The most distinctive residue at this site on the toxin CcdB is an arginine in a short helical stretch near the N-terminus, which faces the heavy chain of an antibody Fv. The site also includes a hydrophobic patch on the target's strands and a second helical stretch with both positive and negative charges.

Target sequence: MAQFSVHANPNARSKGEVPYLLDVQSDLMSLLATRVVVPLYRPEGARSQALTRLTPEVRFQGMPLIAMVPEMAGIRGRDLGAAVGELASARKEILQAIDLLLTGF

Starting Fv: VH: QVQLVQSGAEVKKPGASVKVSCKASGYTTTSPAVEWVRQAPRQGLEWMGEIRIRNGRIRLNQKFKDRVTMTRDTSTSTVYMELSSLRSEDTAVYYCARRHLITFDEYWGQGTLVTVSS VL: DIVMTQTPLSLSVTPGQPASISCRSSQSLLYEDGRQQLYWYLHKPGQPPQLLIYEASKRASGVPDRFSGSGSGTDFTLKISRVEAEDVGVYYCMQGLQFPLTFGGGTKVEIK

A model of the two together, with the target as the first chain:
């Protein structure tokens, strides 16, 4: 598992609104049993929160998605399947949103 | 820790309606929906439907489609399930439940007994 | 709707002995990513249902390792290696693959 890998949401009940999870955990922490992920929402599911610094818009395989950074959570590595892609191109925006959430800057 | 607190037990006559509330307390910003499950006496569990928190969309078990409404009040972190045209077979304990958006953690209300008797 | 069929309807078990519960679905519960959308719940009197097993075989947080799930496709099994007094209640399988979500009929587990 690598930082900025994109995975299908393993929770079928939320996959309709949140098709993907973005791994934001540092590669230096790759031995932990869990990964920190950010849900990637379809724009309709994020209607009240779209397009802020805290919730950056990203594009994955042609699909516009909202990285809902305030909803990041730990998931067990066994529950996070193989990567289906990556979003390293959004690294700066995602890390800036995480910094904003955690430090206010 | 997340707690779901439901409204108290109700006794109703056939043909009436009942509205059960389910209020989230604690830190709960990550659930996409609230689901409703009931159990009648000596019966199994039955999924009734769900309401999506962010957009208010509902999805119902076809069995209840014409008799159930669900609403939300995001300002109080409360959802409501209303069952109309009550029959004696609607006597049951009604549970609300939330799942974590990403993980498989679940949070259940304590249950609300609804008794329908003439 | 996906029909979930549980057997047996009830079990009386001597404390410390194993128990086994079967669940069959009317169609495969395999999700597109290879995960089985089968859940096991325990419903004790006076308490809400409690998730025991997700994805057919994975124990939920806080669930003792005497509970194990197995199976795939349409046939699933819950096993309790050593039944304890606190395990009394009604066990349900549930499919999470398609709406409406559906439960099995339940298996009541009692202590002899």
């Amino acid at each position: 598992m690598a930082q900025f890998s994109v995975h299908a949401n393993p929770n079928a009940r939320s996959k309709g609104e949140v098709p993907y999870l973005l791994d934001v955990q540092s590669d230096l922490m790759s031995l932990l049993a869990t990964r920190v992920v950010v849900p990637l929402y379809r724009p309709e599911g994020a209607r009240s929160q779209a397009l802020t610094r805290l919730t950056p818009e990203v594009r994955f395989q042609g699909m516009p998605l909202i990285a809902m950074v305030p909803e990041m959570a730990g998931i067990r590595g066994r529950d996070l399947g193989a990567a289906v892609g990556e979003l390293a191109s959004a690294r700066k925006e995602i890390l800036q949103a995480i910094d904003l959430l955690l430090t206010g800057f | 820790q997340v707690q779901l607190v439901q409204s108290g037990a109700e006794v109703k006559k056939p043909g009436a309606s009942v509205k059960v509330s389910c209020k989230a307390s604690g830190y709960t910003t990550t659930s996409p929906a609230v689901e409703w499950v009931r159990q009648a006496p000596r019966q199994g569990l039955e999924w009734m439907g769900e309401i999506r928190i962010r957009n208010g969309r509902i999805r119902l078990n076809q069995k209840f489609k014409d008799r159930v409404t669900m609403t939300r009040d995001t300002s109080t972190s409360t959802v409501y399930m209303e069952l109309s045209s009550l029959r004696s077979e609607d006597t049951a304990v009604y549970y609300c439940a939330r799942r974590h958006l990403i993980t498989f953690d679940e949070y259940w209300g304590q249950g609300t007994l609804v008794t329908v008797s003439s | 709707d996906i029909v979930m069929t549980q057997t047996p309807l009830s079990l009386s078990v001597t404390p410390g002995q194993p128990a086994s519960i079967s669940c069959r679905s009317s169609q495969s519960l395999l999700y597109e990513d290879g995960r089985q959308q089968l859940y096991w719940y325990l419903h004790k009197p006076g308490q809400p249902p409690q998730l025991l097993i997700y994805e057919a075989s994975k124990r939920a947080s806080g669930v003792p390792d005497r509970f194990s799930g197995s199976g795939s496709g349409t046939d699933f099994t819950l096993k309790i290696s050593r039944v304890e007094a606190e395990d009394v209640g009604v066990y349900y399988c549930m499919q999470g693959l398609q709406f409406p979500l559906t439960f099995g009929g339940g298996t009541k587990v009692e202590i002899k």

Numbering is sequential along each chain and follows no antibody scheme. All the structures and changes in binding below are computed predictions, and nothing has been measured. Each step compares a variant with the reference, meaning the best design up to that point.

## Step 1: light-chain S61I

Light-chain S61, in CDR-L2, only grazes target R76. With isoleucine here, the design scores level with the reference. The larger side chain makes the same marginal contact, suggesting that it finds little surface to bury. Serine stays.

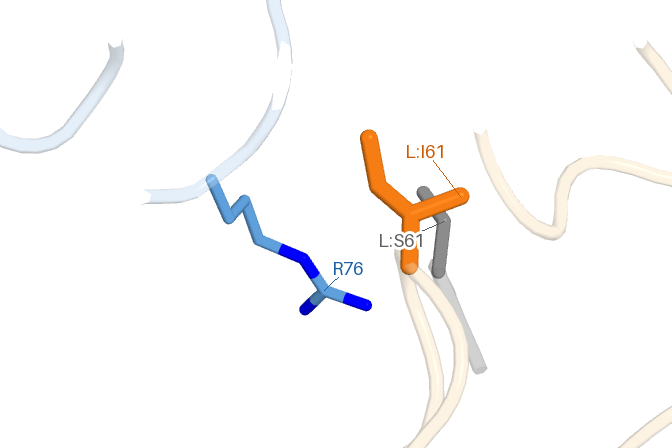
Light-chain S61I beside target R76, with the old side chain in gray, the new one in orange and target residues in blue. These views use one predicted model apiece and draw its polar contacts as dashes; some don't hold up in repeat predictions, and the text doesn't count them.

## Step 2: light-chain K58R

Light-chain K58, also in CDR-L2, forms a salt bridge with target D79 and a hydrogen bond to the backbone of target R78. The mutation to arginine is computed to be neutral. Arginine keeps both interactions, though its charge lies close to that of target R78, and light-chain R59 loses its backbone hydrogen bond to that residue. Either positive side chain seems to serve, and lysine is retained.

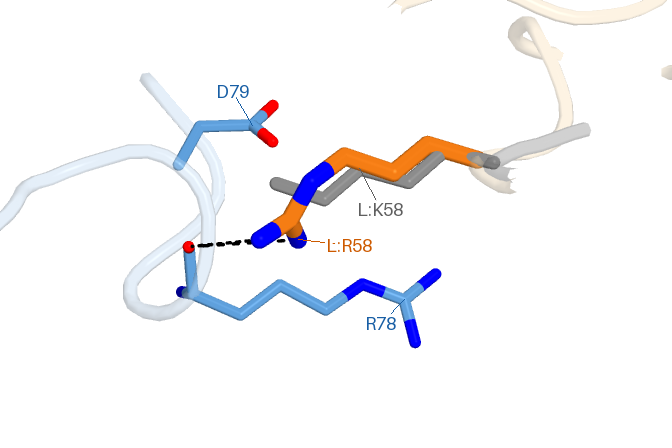
Light-chain K58R with target R78 and D79.

## Step 3: light-chain D33Q

In CDR-L1, light-chain D33 has no lasting contact with the target. Glutamine scores above the reference and is carried forward. It lies against target G81 and A82 and hydrogen bonds to the A82 backbone. The likely advantage is its extra reach, together with an amide that can donate as well as accept hydrogen bonds. Elsewhere, heavy-chain E106 gains a salt bridge with target R13, while heavy-chain H100 loses a backbone hydrogen bond to target N11.

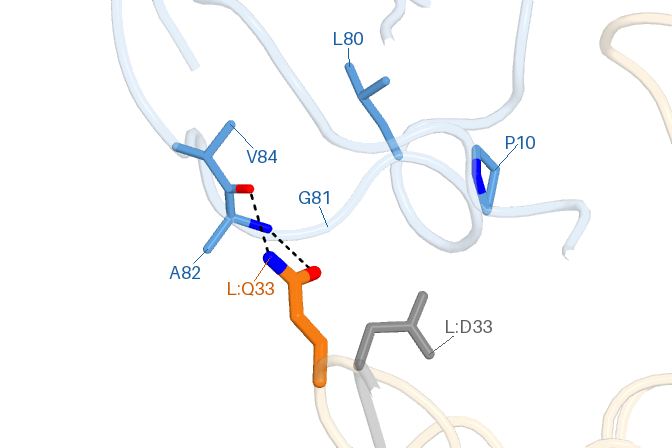
Light-chain D33Q with target P10, L80, G81, A82 and V84.

## Step 4: heavy-chain E35W

Heavy-chain E35, in CDR-H1, forms a salt bridge with target R13, the arginine introduced above. Tryptophan leaves predicted binding about where it was and is not kept. It only brushes R13, and the bridge from heavy-chain E106 disappears too. New contacts may compensate: heavy-chain P32 meets target S14, and heavy-chain R54 pairs with target E17.

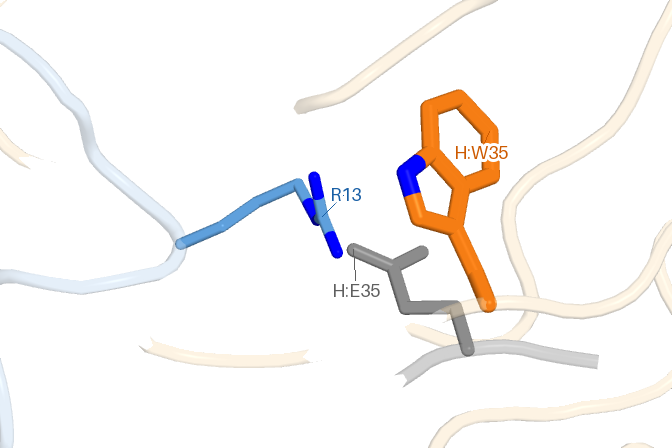
Heavy-chain E35W next to target R13.

## Step 5: light-chain Q33I

Light-chain Q33 rests on target G81 and A82 and bonds to the A82 backbone. Replacing it with isoleucine is computed to be unfavorable, so glutamine stays. Isoleucine, like the original aspartate, makes no persistent contact. Both are shorter than glutamine and lack a side-chain hydrogen bond donor, which supports the idea that reach and polar bonding matter here.

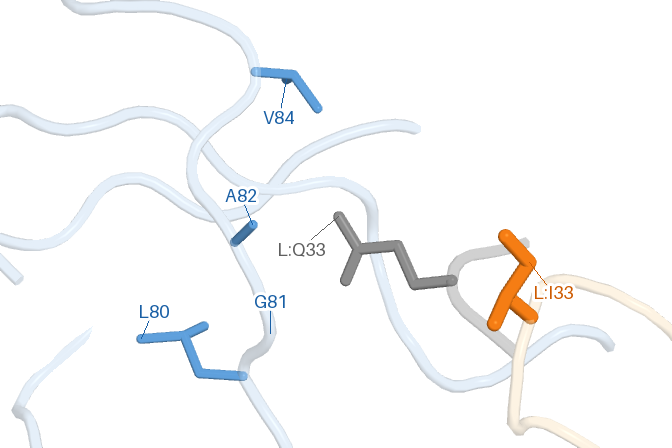
Light-chain Q33I with target L80, G81, A82 and V84.

## Step 6: light-chain L101R

Light-chain L101, in CDR-L3, packs against target R13. The arginine variant scores about the same as the reference. It trades that packing for a positive charge near R13, which would normally be a liability. Small adjustments, including a hydrogen bond from heavy-chain R52 to the R13 backbone, may offset the cost. Leucine remains.

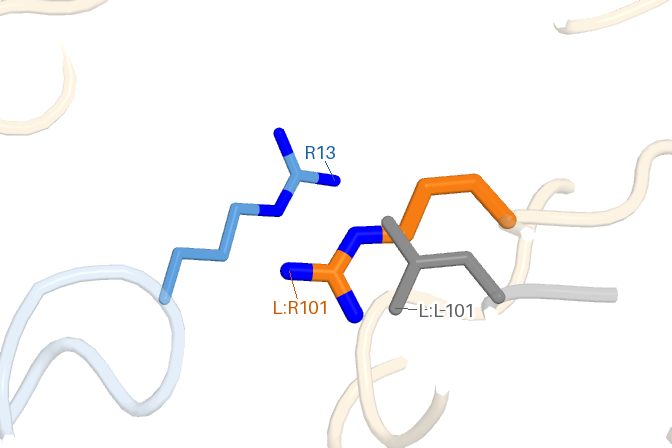
Light-chain L101R beside target R13.

## Step 7: light-chain M94E

Light-chain M94, also in CDR-L3, makes only glancing contact with target R13. Glutamate is computed to be favorable, making light-chain D33Q+M94E the reference. The carboxylate forms a salt bridge with R13, and light-chain Q37 gains a hydrogen bond to the backbone of target A12. Giving the arginine an oppositely charged partner probably explains the gain, even though heavy-chain L101 loses packing against target P39 and Y41.

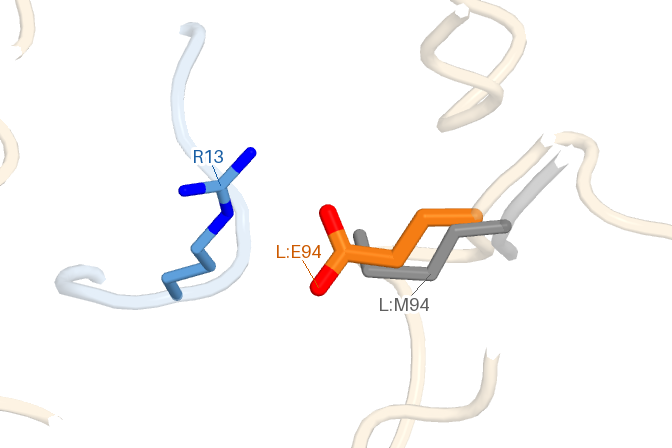
Light-chain M94E beside target R13.

## Step 8: heavy-chain S31A

Heavy-chain S31 sits in CDR-H1 without consistently touching the target. Alanine makes no appreciable difference to the prediction and is not adopted. It makes no regular contact either, so the serine hydroxyl appears to contribute little.

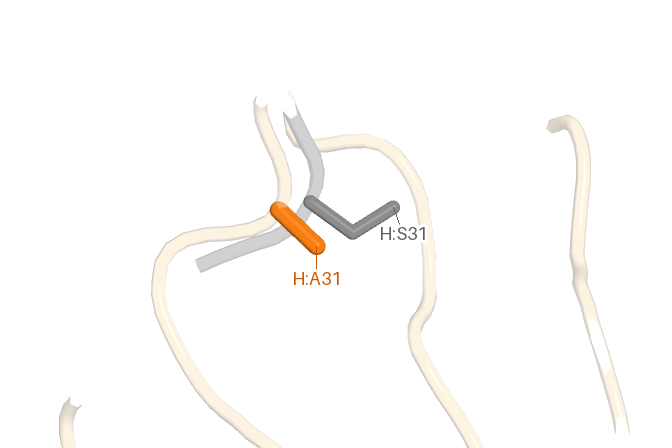
Heavy-chain S31A, with no target residue near enough to draw.

## Step 9: light-chain Y31Q

Light-chain Y31, in CDR-L1, lies across target P10, A12 and K15 and hydrogen bonds to the backbone of target N9. With glutamine, the design scores below the reference. Only a faint contact with A12 remains, and light-chain Q37 loses its hold on A12 as well. Glutamine can form hydrogen bonds, but it probably cannot replace the broad packing surface of the ring. Tyrosine stays.

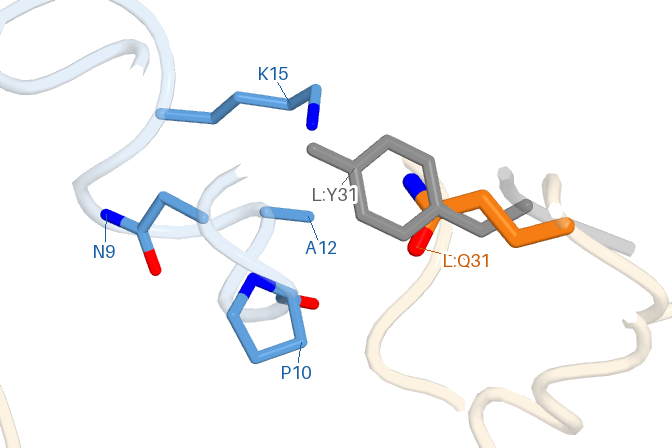
Light-chain Y31Q with target N9, P10, A12 and K15.

## Step 10: light-chain Y39N

Further along CDR-L1, light-chain Y39 rests against target R13. The mutation to asparagine is computed to be unfavorable and is dropped. The shorter side chain has no stable target contact, and the rest of the loop is affected: light-chain R35 and Q37 lose hydrogen bonds to the backbones of target L80 and A12, respectively. The tyrosine may therefore both flank the arginine and help position its own loop.

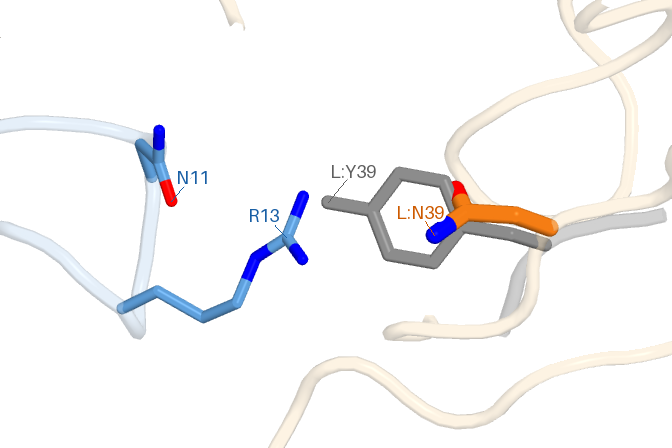
Light-chain Y39N with target N11 and R13.

## Step 11: light-chain R35P

Light-chain R35, in CDR-L1, packs against target P10 and hydrogen bonds to the backbones of target D79 and L80. Proline scores far below the reference, so arginine stays. The P10 contact survives, but the hydrogen bonds vanish, and light-chain Q33 lets go of target A82. Proline has no hydrogen bond donor and restricts the backbone, so the large penalty plausibly combines lost bonds with an altered loop shape.

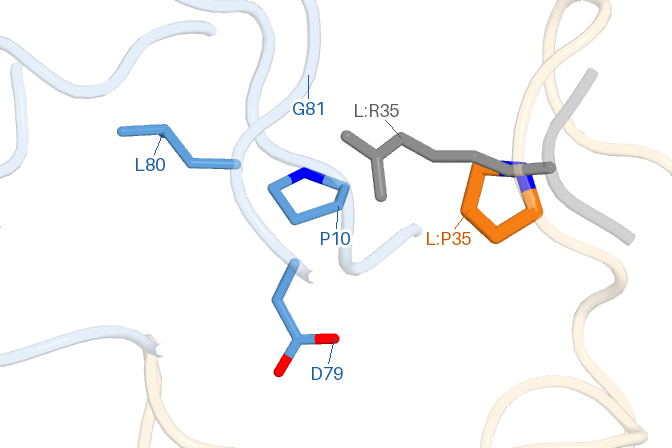
Light-chain R35P with target P10, D79, L80 and G81.

## Step 12: heavy-chain L101V

In CDR-H3, heavy-chain L101 touches target V18 and uses its backbone to hydrogen bond with target S14. Valine scores on a par with the reference. Both interactions persist, presumably because the backbone bond needs no particular side chain and a smaller aliphatic group still reaches V18. The reference keeps leucine.

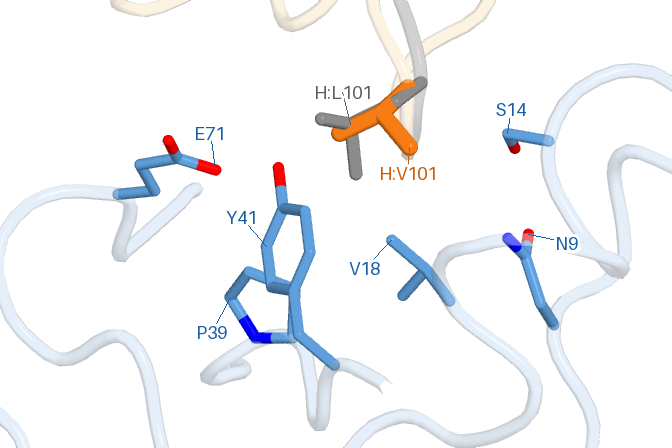
Heavy-chain L101V with target N9, S14, V18, P39, Y41 and E71.

## Step 13: heavy-chain F104L

Heavy-chain F104, also in CDR-H3, packs against target P10, N11 and D79. Leucine is computed to be favorable and joins the reference. It merely skims N11, so its own contacts do not explain the result. Elsewhere, heavy-chain E35 pairs with target R13, heavy-chain R54 meets target M68, and heavy-chain N55 bonds to the backbone of target E44. The smaller side chain may let the heavy chain settle differently, though that is only an inference.

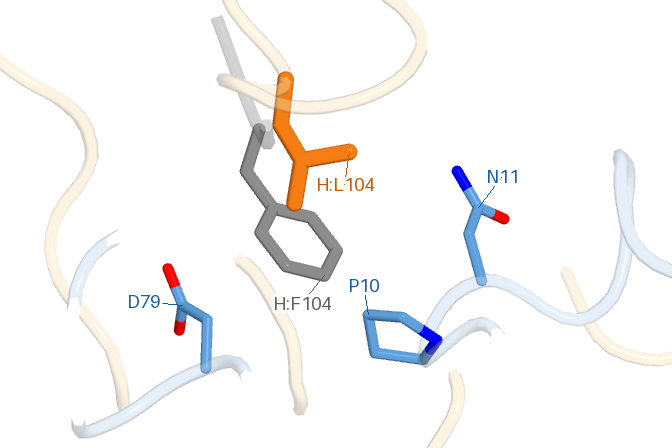
Heavy-chain F104L with target P10, N11 and D79.

## Step 14: heavy-chain R99G

Heavy-chain R99, in CDR-H3, lies against target R13, bringing like charges close together. The glycine variant scores far below the reference and is not kept. Glycine makes no sustained contact, and light-chain Y54 loses a hydrogen bond to target R76. Arginines can pack together when nearby acidic groups balance their charge, so the lost packing may outweigh any relief from repulsion. Glycine could also make the loop too flexible, and this mutation cannot separate the two explanations.

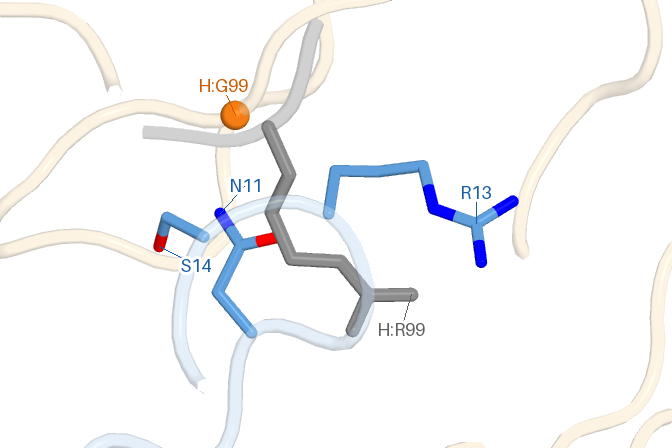
Heavy-chain R99G with target N11, R13 and S14, the old binder superimposed on the new pose.

## Step 15: heavy-chain S31A

This mutation recurs with heavy-chain F104L now in place, and heavy-chain S31 still has no regular target contact. Once more it is computed to be neutral, and serine stays. Alanine does not engage the target, while light-chain Y39 gains a hydrogen bond to target N11 and light-chain L101 slips off target R13. The position seems indifferent to this small change in either background.

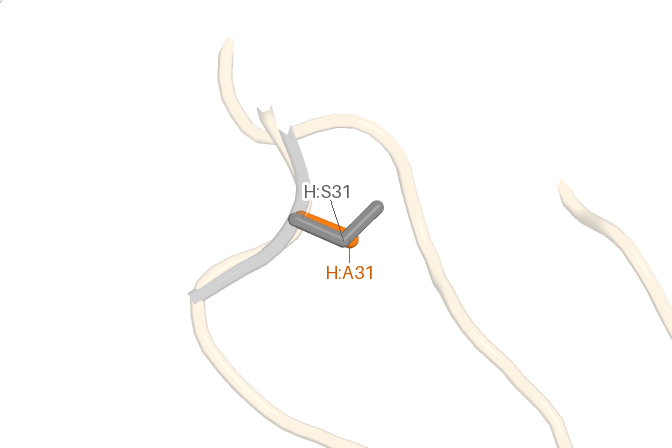
Heavy-chain S31A, with no target residue within drawing range.

## The resulting design

The best design of the series carries light-chain D33Q+M94E and heavy-chain F104L. It scores far above the starting Fv in predicted binding, and its interface is modelled with confidence.

Final Fv: VH: QVQLVQSGAEVKKPGASVKVSCKASGYTTTSPAVEWVRQAPRQGLEWMGEIRIRNGRIRLNQKFKDRVTMTRDTSTSTVYMELSSLRSEDTAVYYCARRHLITLDEYWGQGTLVTVSS VL: DIVMTQTPLSLSVTPGQPASISCRSSQSLLYEQGRQQLYWYLHKPGQPPQLLIYEASKRASGVPDRFSGSGSGTDFTLKISRVEAEDVGVYYCEQGLQFPLTFGGGTKVEIK

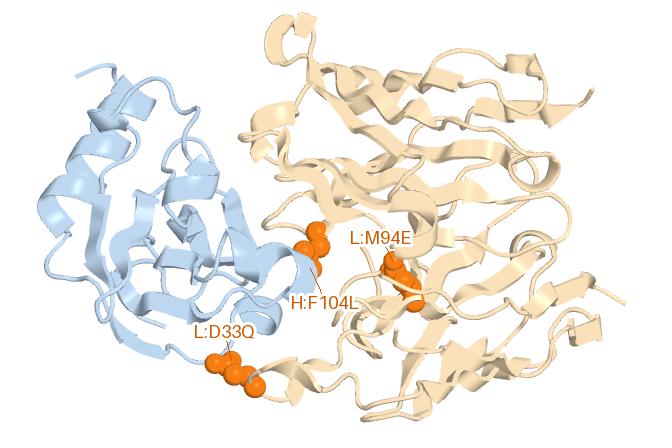
The whole final complex, with the target in pale blue, the binder in pale orange and the side chains that differ from the start as orange spheres.

## What the predictions favor

Around target R13, the predictions favor both charge pairing and packing. Glutamate at light-chain 94 supplies a salt bridge, and light-chain Y39 and heavy-chain R99 are best kept large. Charge alone is a poor guide, since removing the acid at heavy-chain 35 or adding an arginine at light-chain 101 changes little.

Along target D79 to A82, they favor long polar side chains that can reach the backbone, namely arginine at light-chain 35 and glutamine at light-chain 33. Either lysine or arginine at light-chain 58 can pair with target D79. Over target A12 and K15, the tyrosine ring at light-chain 31 is preferred to glutamine.

In CDR-H3, leucine or valine at heavy-chain 101 suits target V18, and leucine is favored over phenylalanine at heavy-chain 104. In the final model, heavy-chain I102 covers the hydrophobic patch of target V37, P39, A73 and I75, heavy-chain R52 and R54 pair with target E17 and E71, and light-chain Y54 bonds to target R76, R78 and D79, although no step tests these positions.

The changes to avoid most are proline at light-chain 35 and glycine at heavy-chain 99. Smaller predicted penalties come from replacing light-chain Y31 or Y39 with the amides tried here, or from putting aspartate or isoleucine at light-chain 33.